Scientist: Which surface of AlgF, the alginate biosynthesis protein from the Rhizobium/Agrobacterium group, does this 77-residue minibinder cover?

The target is MMTKVPTRFALASFAATLALSTAAFADDGGLYEKPLDPNSAFVRVIAPGATTASVQNSAFNQLEEGVSPYVAVAPGDIPVSSSFGEGSVKASAGKFYSVVVTNAGATTVVDDMTKNPSKATLSLYNLTEKAAIDLFVPQAGAEAVSDVDSGGSKSVALRAPLAVDLVVREGDKDLAKLDKVEFKRLAGVTIVVTGEGDQVDAVAVPSTIAR

The starting binder is NEAIESMYFMLKEEPHVMKLLEELSEEEKEEALEFLAEKVEEAAENYDPDEDLRDIYDRIKDATLDKIEALIEARNQ

The two are predicted to dock like this:
């Protein structure tokens, strides 16, 4: 019973902000957008270190952690950009895409989002030079995600709600730690790992849809 | 059909749904989200390709809003 209660205050905070935006119908691009088209595809930018990003007609000028929200778009060729450069993805309805944009170019990932209402999606992006990294959960004594190649990503579904520590590892070596990462039902958290050698940084970014 | 299955992600974040969800207790919110997920699953299993996705989406949205309002009203009895 208790383990099935989703986290409300994060939703309440976003709902209050969105409700204010909804109440202001005056402009076509202002505080409220049209309801999402159920035939949408979903595209975001992952660009660590970038301050700006865009997906089609949606611009994000103050990226924190280098991960944009997902933008709902009509299926088709979707242009994206960041401070580092441009890219695109051919997007299909109902699918979630991350376009990783760096100075070396752009790479498209199809995100594997769980459809299980009792779970959340954990995604790990290896944006380091390391051939493989793992994401270890000390509380479970096990890896949640294993063998993520350089420039690659993997997703897994975890029971939710849940809060755990996460340790990024290279073999037996701990590279970075994230304390008390929260997972909500039918939601996602993206772990982006960057850096070189022993100077590795990891961030956890909740997945959202832009409004 | 992936478009239908993704509706739970979209509907959970629909502004009107989010607004009403914030009025619920943790237990009530869990019940509402389970209801939403069940309706999306039913629609995906019973998909009629002649039915407009907008109609499916709106039907699930309205049912979810009705469920949340019923939870709020039950508390006030």
């Amino acid at each position: 019973m208790m383990t099935k209660v989703p986290t409300r205050f994060a939703l309440a905070s976003f709902a209050a902000t969105l409700a204010l935006s909804t109440a202001a119908f005056a402009d076509d691009g202002g505080l409220y957008e049209k309801p999402l088209d159920p035939n949408s595809a979903f595209v975001r930018v992952i660009a660590p270190g970038a301050t700006t990003a865009s997906v089609q007609n949606s611009a994000f000028n103050q990226l924190e952690e280098g991960v944009s929200p997902y933008v709902a778009v009509a299926p088709g060729d979707i242009p994206v950009s960041s401070s580092f450069g441009e890219g695109s993805v051919k997007a299909s309805a109902g699918k979630f895409y991350s376009v990783v944009v760096t100075n070396a170019g752009a790479t498209t990932v199809v995100d594997d989002m769980t459809k299980n209402p009792s779970k959340a999606t954990l995604s790990l992006y290896n944006l380091t030079e390391k051939a493989a990294i793992d994401l270890f959960v000390p509380q479970a004594g096990a890896e949640a995600v294993s063998d993520v190649d350089s420039g690659g990503s993997k997703s897994v579904a975890l029971r939710a709600p849940l809060a755990v520590d996460l340790v990024v590892r290279e073999g037996d070596k701990d590279l970075a730690k994230l304390d008390k990462v929260e997972f909500k039902r039918l939601a996602g958290v993206t772990i982006v790992v960057t850096g070189e050698g022993d100077q590795v940084d990891a961030v956890a970014v909740p997945s959202t849809i832009a409004r | 059909n992936e478009a239908i299955e993704s509706m739970y992600f979209m509907l959970k974040e629909e502004p009107h749904v989010m607004k009403l969800l914030e009025e619920l207790s943790e237990e009530e919110k869990e019940e509402a989200l389970e209801f939403l997920a069940e309706k999306v699953e039913e629609a995906a299993e019973n998909y009629d390709p002649d039915e407009d996705l907008r109609d499916i989406y709106d039907r699930i949205k309205d049912a979810t809003l009705d469920k949340i309002e019923a939870l709020i009203e039950a508390r006030n009895q």

Colleague: Mostly loops, with a few strand residues. The binder's first helix lies across hydrophobic target side chains, including L36, F42, F96 and L186, while the target's K95, K115, R185 and R211 add positive charge. All structures and binding effects here are computed predictions, not laboratory measurements.

Scientist: What happens with the binder mutation P15K?

Colleague: P15, in helix 2, only grazes the target's L18 and R211. The candidate comes out about level in the prediction, so the starting design stays. The lysine rests against target E33, but the pose shifts and binder E13 loses its backbone hydrogen bond to R211. The gain and loss may cancel.

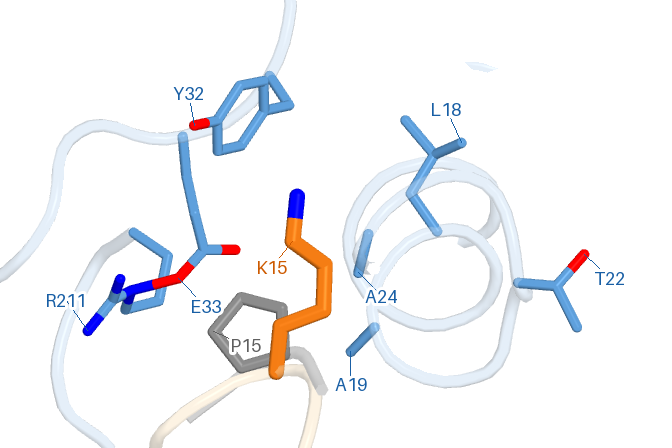
P15K is shown with the old side chain in gray, the new one in orange, and target residues including L18, E33 and R211 in blue. Each close-up shows one of several predicted models, with close polar atoms joined by dashes; the description keeps to bonds found in a majority of the models.

Scientist: And E30F, in helix 3?

Colleague: E30 lies against target R185 and forms a salt bridge with it. The modelled interaction gets stronger, making this the best design so far. In a shifted pose, phenylalanine still touches R185 and also reaches target P117 and S118. Aromatic rings sit well against proline and arginine, which probably repays the lost charge pair.

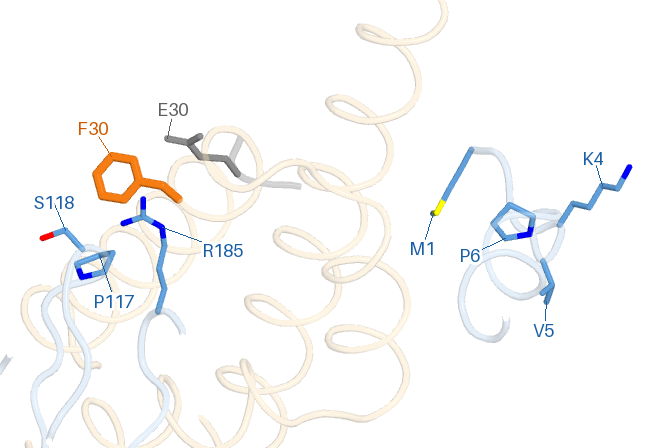
E30F is shown with target residues including P117, S118 and R185.

Scientist: Keeping F30, what does M10E do?

Colleague: M10, in helix 1, nestles among the target's L36, P38 and F42, with its backbone hydrogen-bonded to R211. This candidate falls far behind in the prediction and has no reliable pose. Burying a charge in that oily patch is the likely cost.

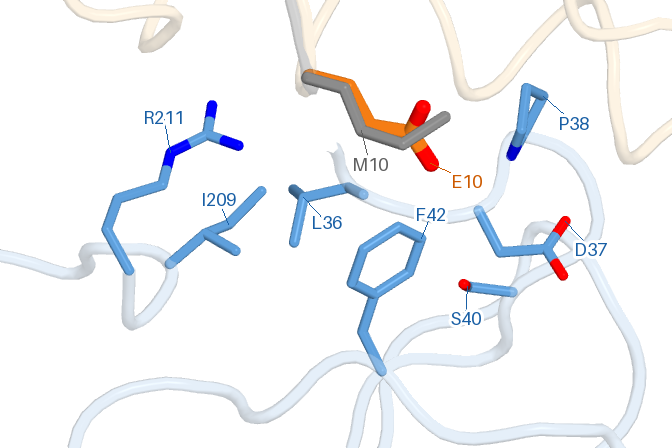
M10E is overlaid on the earlier pose near target L36, P38 and F42.

Scientist: What about E26V?

Colleague: E26, in helix 3, touches target P161. Valine underperforms badly in silico, and the binder cannot be placed with confidence. Its branched side chain suits helices poorly, and it removes a negative charge near target R185. Either could matter.

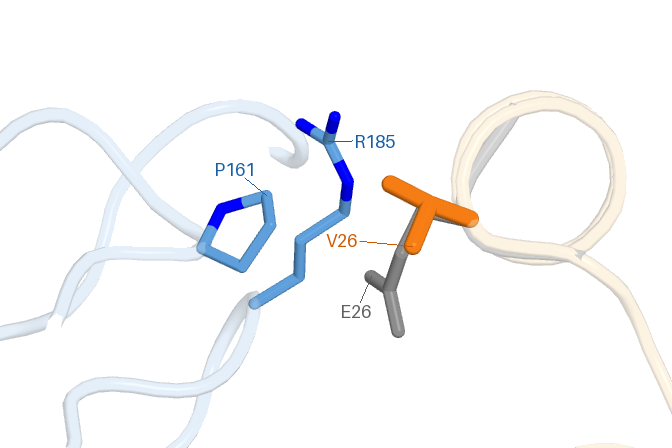
E26V is overlaid on the earlier pose beside target P161 and R185.

Scientist: How does F9A fare?

Colleague: F9, in helix 1, contacts target F96 and the loop residues M113, T114 and K115. The modelled interaction gets much weaker, leaving no dependable pose. Alanine presumably cannot fill the space the ring occupies between strand and loop.

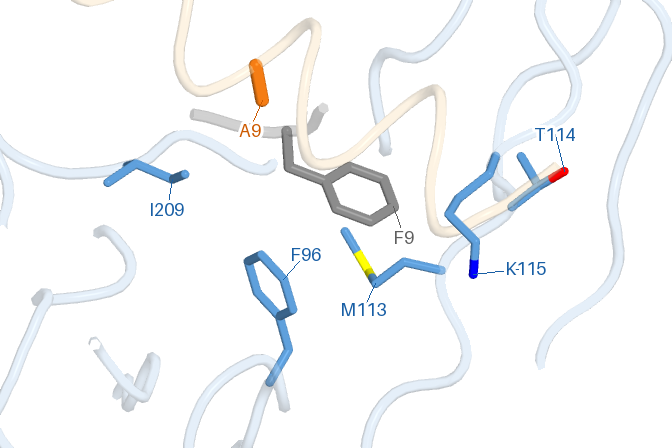
F9A is overlaid on the earlier pose near target F96, M113, T114 and K115.

Scientist: And E22F?

Colleague: E22, in helix 2, has no consistent contact with the target. The candidate comes out far behind in the prediction. Phenylalanine finds no steady partner either, while binder E13 loses its packing and hydrogen bond with target I209, and binder M10 loses its backbone bond to R211. The harm seems indirect.

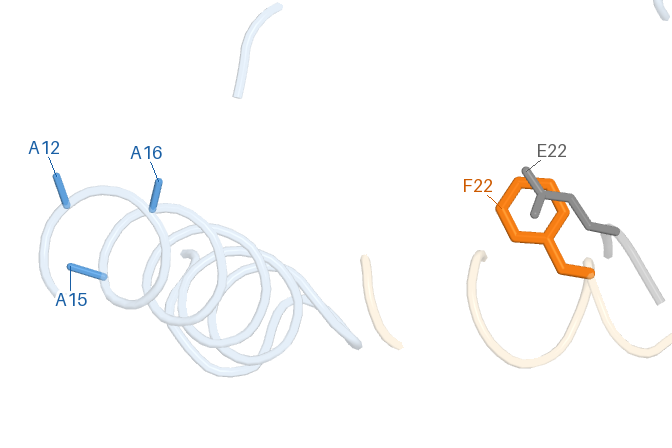
E22F is shown with target A12, A15 and A16.

Scientist: What does E26W give?

Colleague: It again replaces the glutamate touching target P161, and it underperforms by a wide margin in silico. There is no trustworthy pose to inspect, but a large ring seems no better a substitute for the acid than valine is.

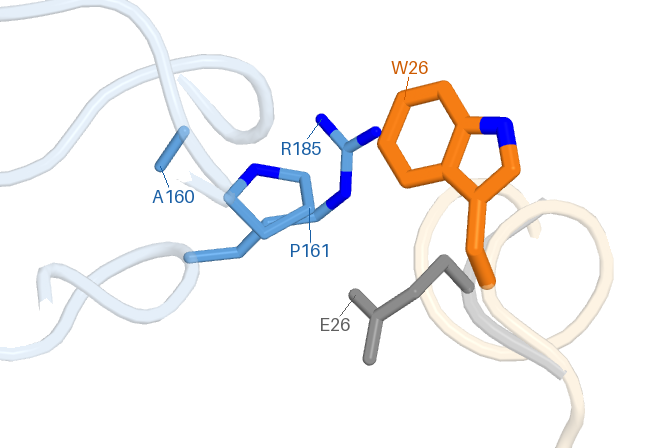
E26W is overlaid on the earlier pose beside target A160, P161 and R185.

Scientist: How about M10Y?

Colleague: This exchanges the methionine lying against target L36, P38 and F42. The modelled interaction becomes far weaker, and the placement is uncertain. Since glutamate and tyrosine both fare poorly, the patch probably needs a side chain that is both nonpolar and flexible.

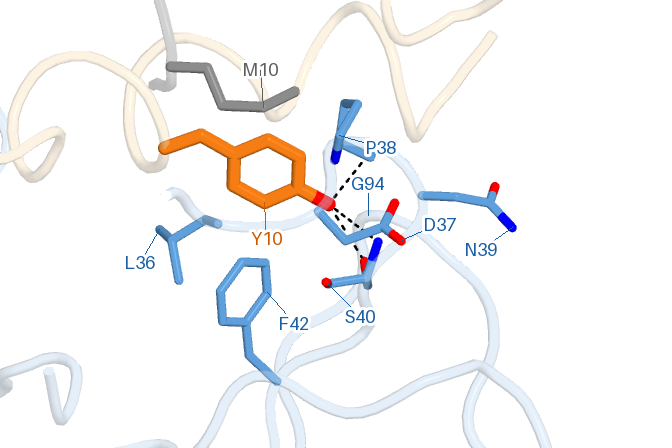
M10Y is shown with target residues including L36, P38 and F42.

Scientist: And E26F?

Colleague: The glutamate beside target P161 now becomes phenylalanine. This lands far behind in the prediction, with no convincing pose. Hydrophobic replacements of very different sizes all suffer, suggesting that the shared problem is the loss of glutamate's charge or polarity.

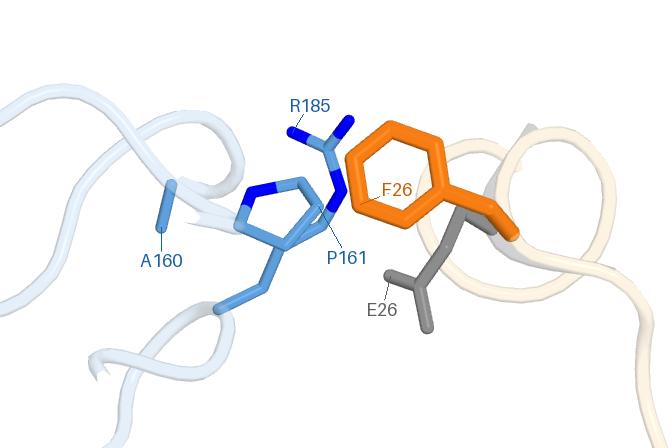
E26F is overlaid on the earlier pose beside target A160, P161 and R185.

Scientist: What happens with E69I?

Colleague: E69, in helix 4, makes no lasting target contact. Predicted binding is essentially unchanged, and the mutation is not kept. Isoleucine also stays out of the interface, which probably explains the indifference.

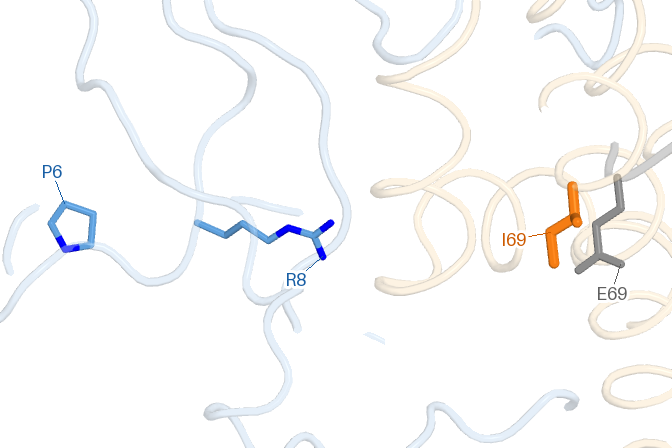
E69I is shown with target P6 and R8.

Scientist: And with E23L?

Colleague: E23, in helix 2, has no regular partner on the target. The candidate roughly ties in silico, so E30F alone remains the best design so far. Leucine gains no steady contact, so its hydrophobic surface apparently goes unused.

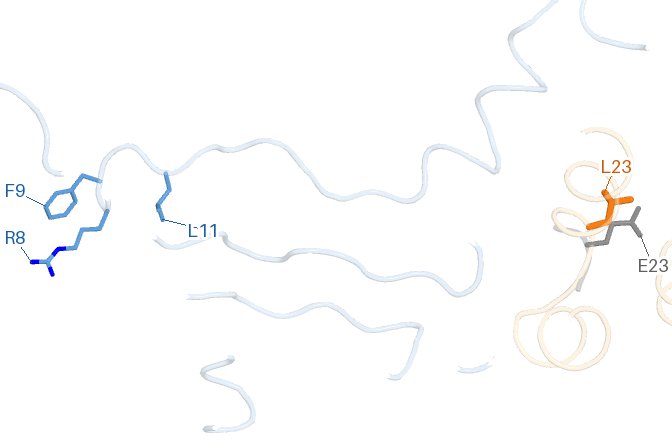
E23L is shown with target R8, F9 and L11.

Scientist: What does A37M do?

Colleague: A37, in helix 3, touches target P117. The modelled interaction gets much stronger, and E30F+A37M becomes the best design so far. Methionine keeps P117 and extends to target K115 and L186, plausibly filling room that alanine leaves empty. Helix 1 also adjusts: binder S6 meets target F96, and binder F9 trades its loop contacts for target F42.

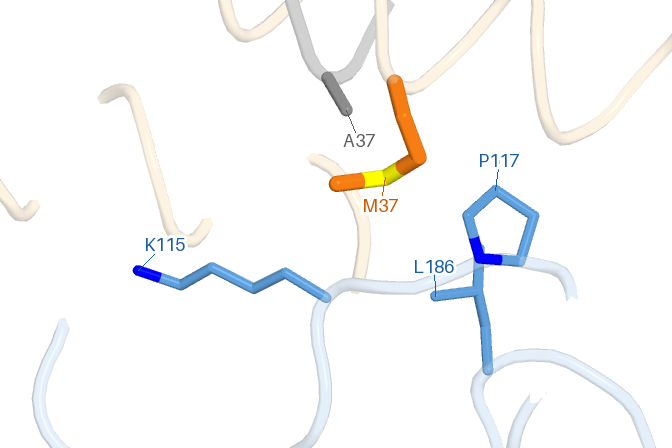
A37M is shown with target K115, P117 and L186.

Scientist: On that background, how does E5Y do?

Colleague: E5, in helix 1, forms a salt bridge with target K115. The candidate underperforms in silico and is set aside. Tyrosine leans on K115 but cannot pair with its charge, and binder E2 loses its salt bridge to target K95. New packing elsewhere apparently does not compensate.

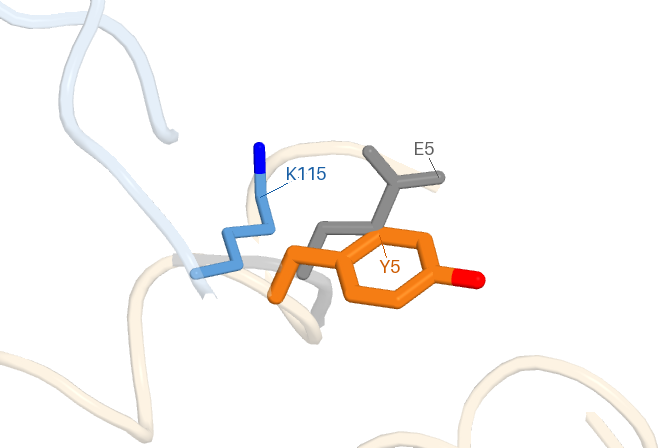
E5Y is shown with target K115.

Scientist: What about R75S?

Colleague: R75, in helix 4, has no stable target contact. Serine comes out behind in the prediction, so arginine stays. Serine makes no steady contact either, but binder Y8 loses its hold on target T114 and L186, while binder F9 regains the loop. The contacts do not explain how the effect travels that far.

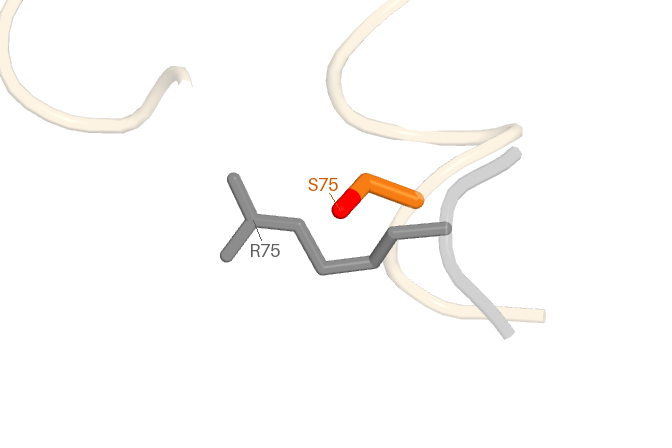
R75S is shown with no target residue close enough to draw.

Scientist: And Y8L?

Colleague: Y8, in helix 1, lies against target K115 and L186 and hydrogen-bonds to the backbone of T114. Leucine outperforms it in silico and is kept. It retains both packing contacts without the hydrogen bond, while binder F9 leaves target F42 and Y70 and returns to M113, T114 and K115. A smaller nonpolar side chain may let the helix settle better against that loop.

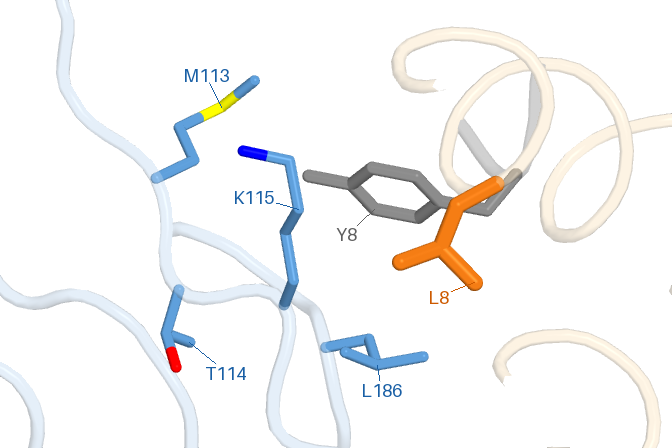
Y8L is shown with target M113, T114, K115 and L186.

Scientist: Which design is best overall?

Colleague: Y8L+E30F+A37M, which comes out far ahead of the start in the prediction and has a confidently modelled interface.

Its sequence is NEAIESMLFMLKEEPHVMKLLEELSEEEKFEALEFLMEKVEEAAENYDPDEDLRDIYDRIKDATLDKIEALIEARNQ

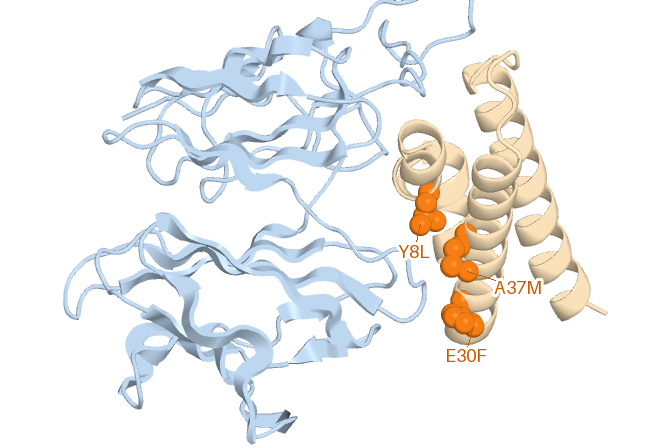
The final complex is shown with the target in pale blue, the binder in pale orange, and the Y8L, E30F and A37M side chains as orange spheres.

Scientist: So what does this target want from a binder?

Colleague: The predictions favor a closely fitted hydrophobic center. On binder helix 1, that means leucine at 8 against target K115 and L186, phenylalanine at 9 against F96 and the neighboring loop, and flexible methionine at 10 among L36, P38 and F42. On helix 3, they favor an aromatic ring at 30 and a long nonpolar side chain at 37, both against target P117.

Around that center they favor acids: binder E2, E5 and E26 pair with target K95, K115 and R185, respectively, in the final model. They argue against shrinking F9, putting a charge or a ring at 10, or trading E5 or E26 for hydrophobic bulk. Hydrophobic residues added outside the interface bring no predicted gain, and binder E22 and R75 are best retained even though neither steadily touches the target.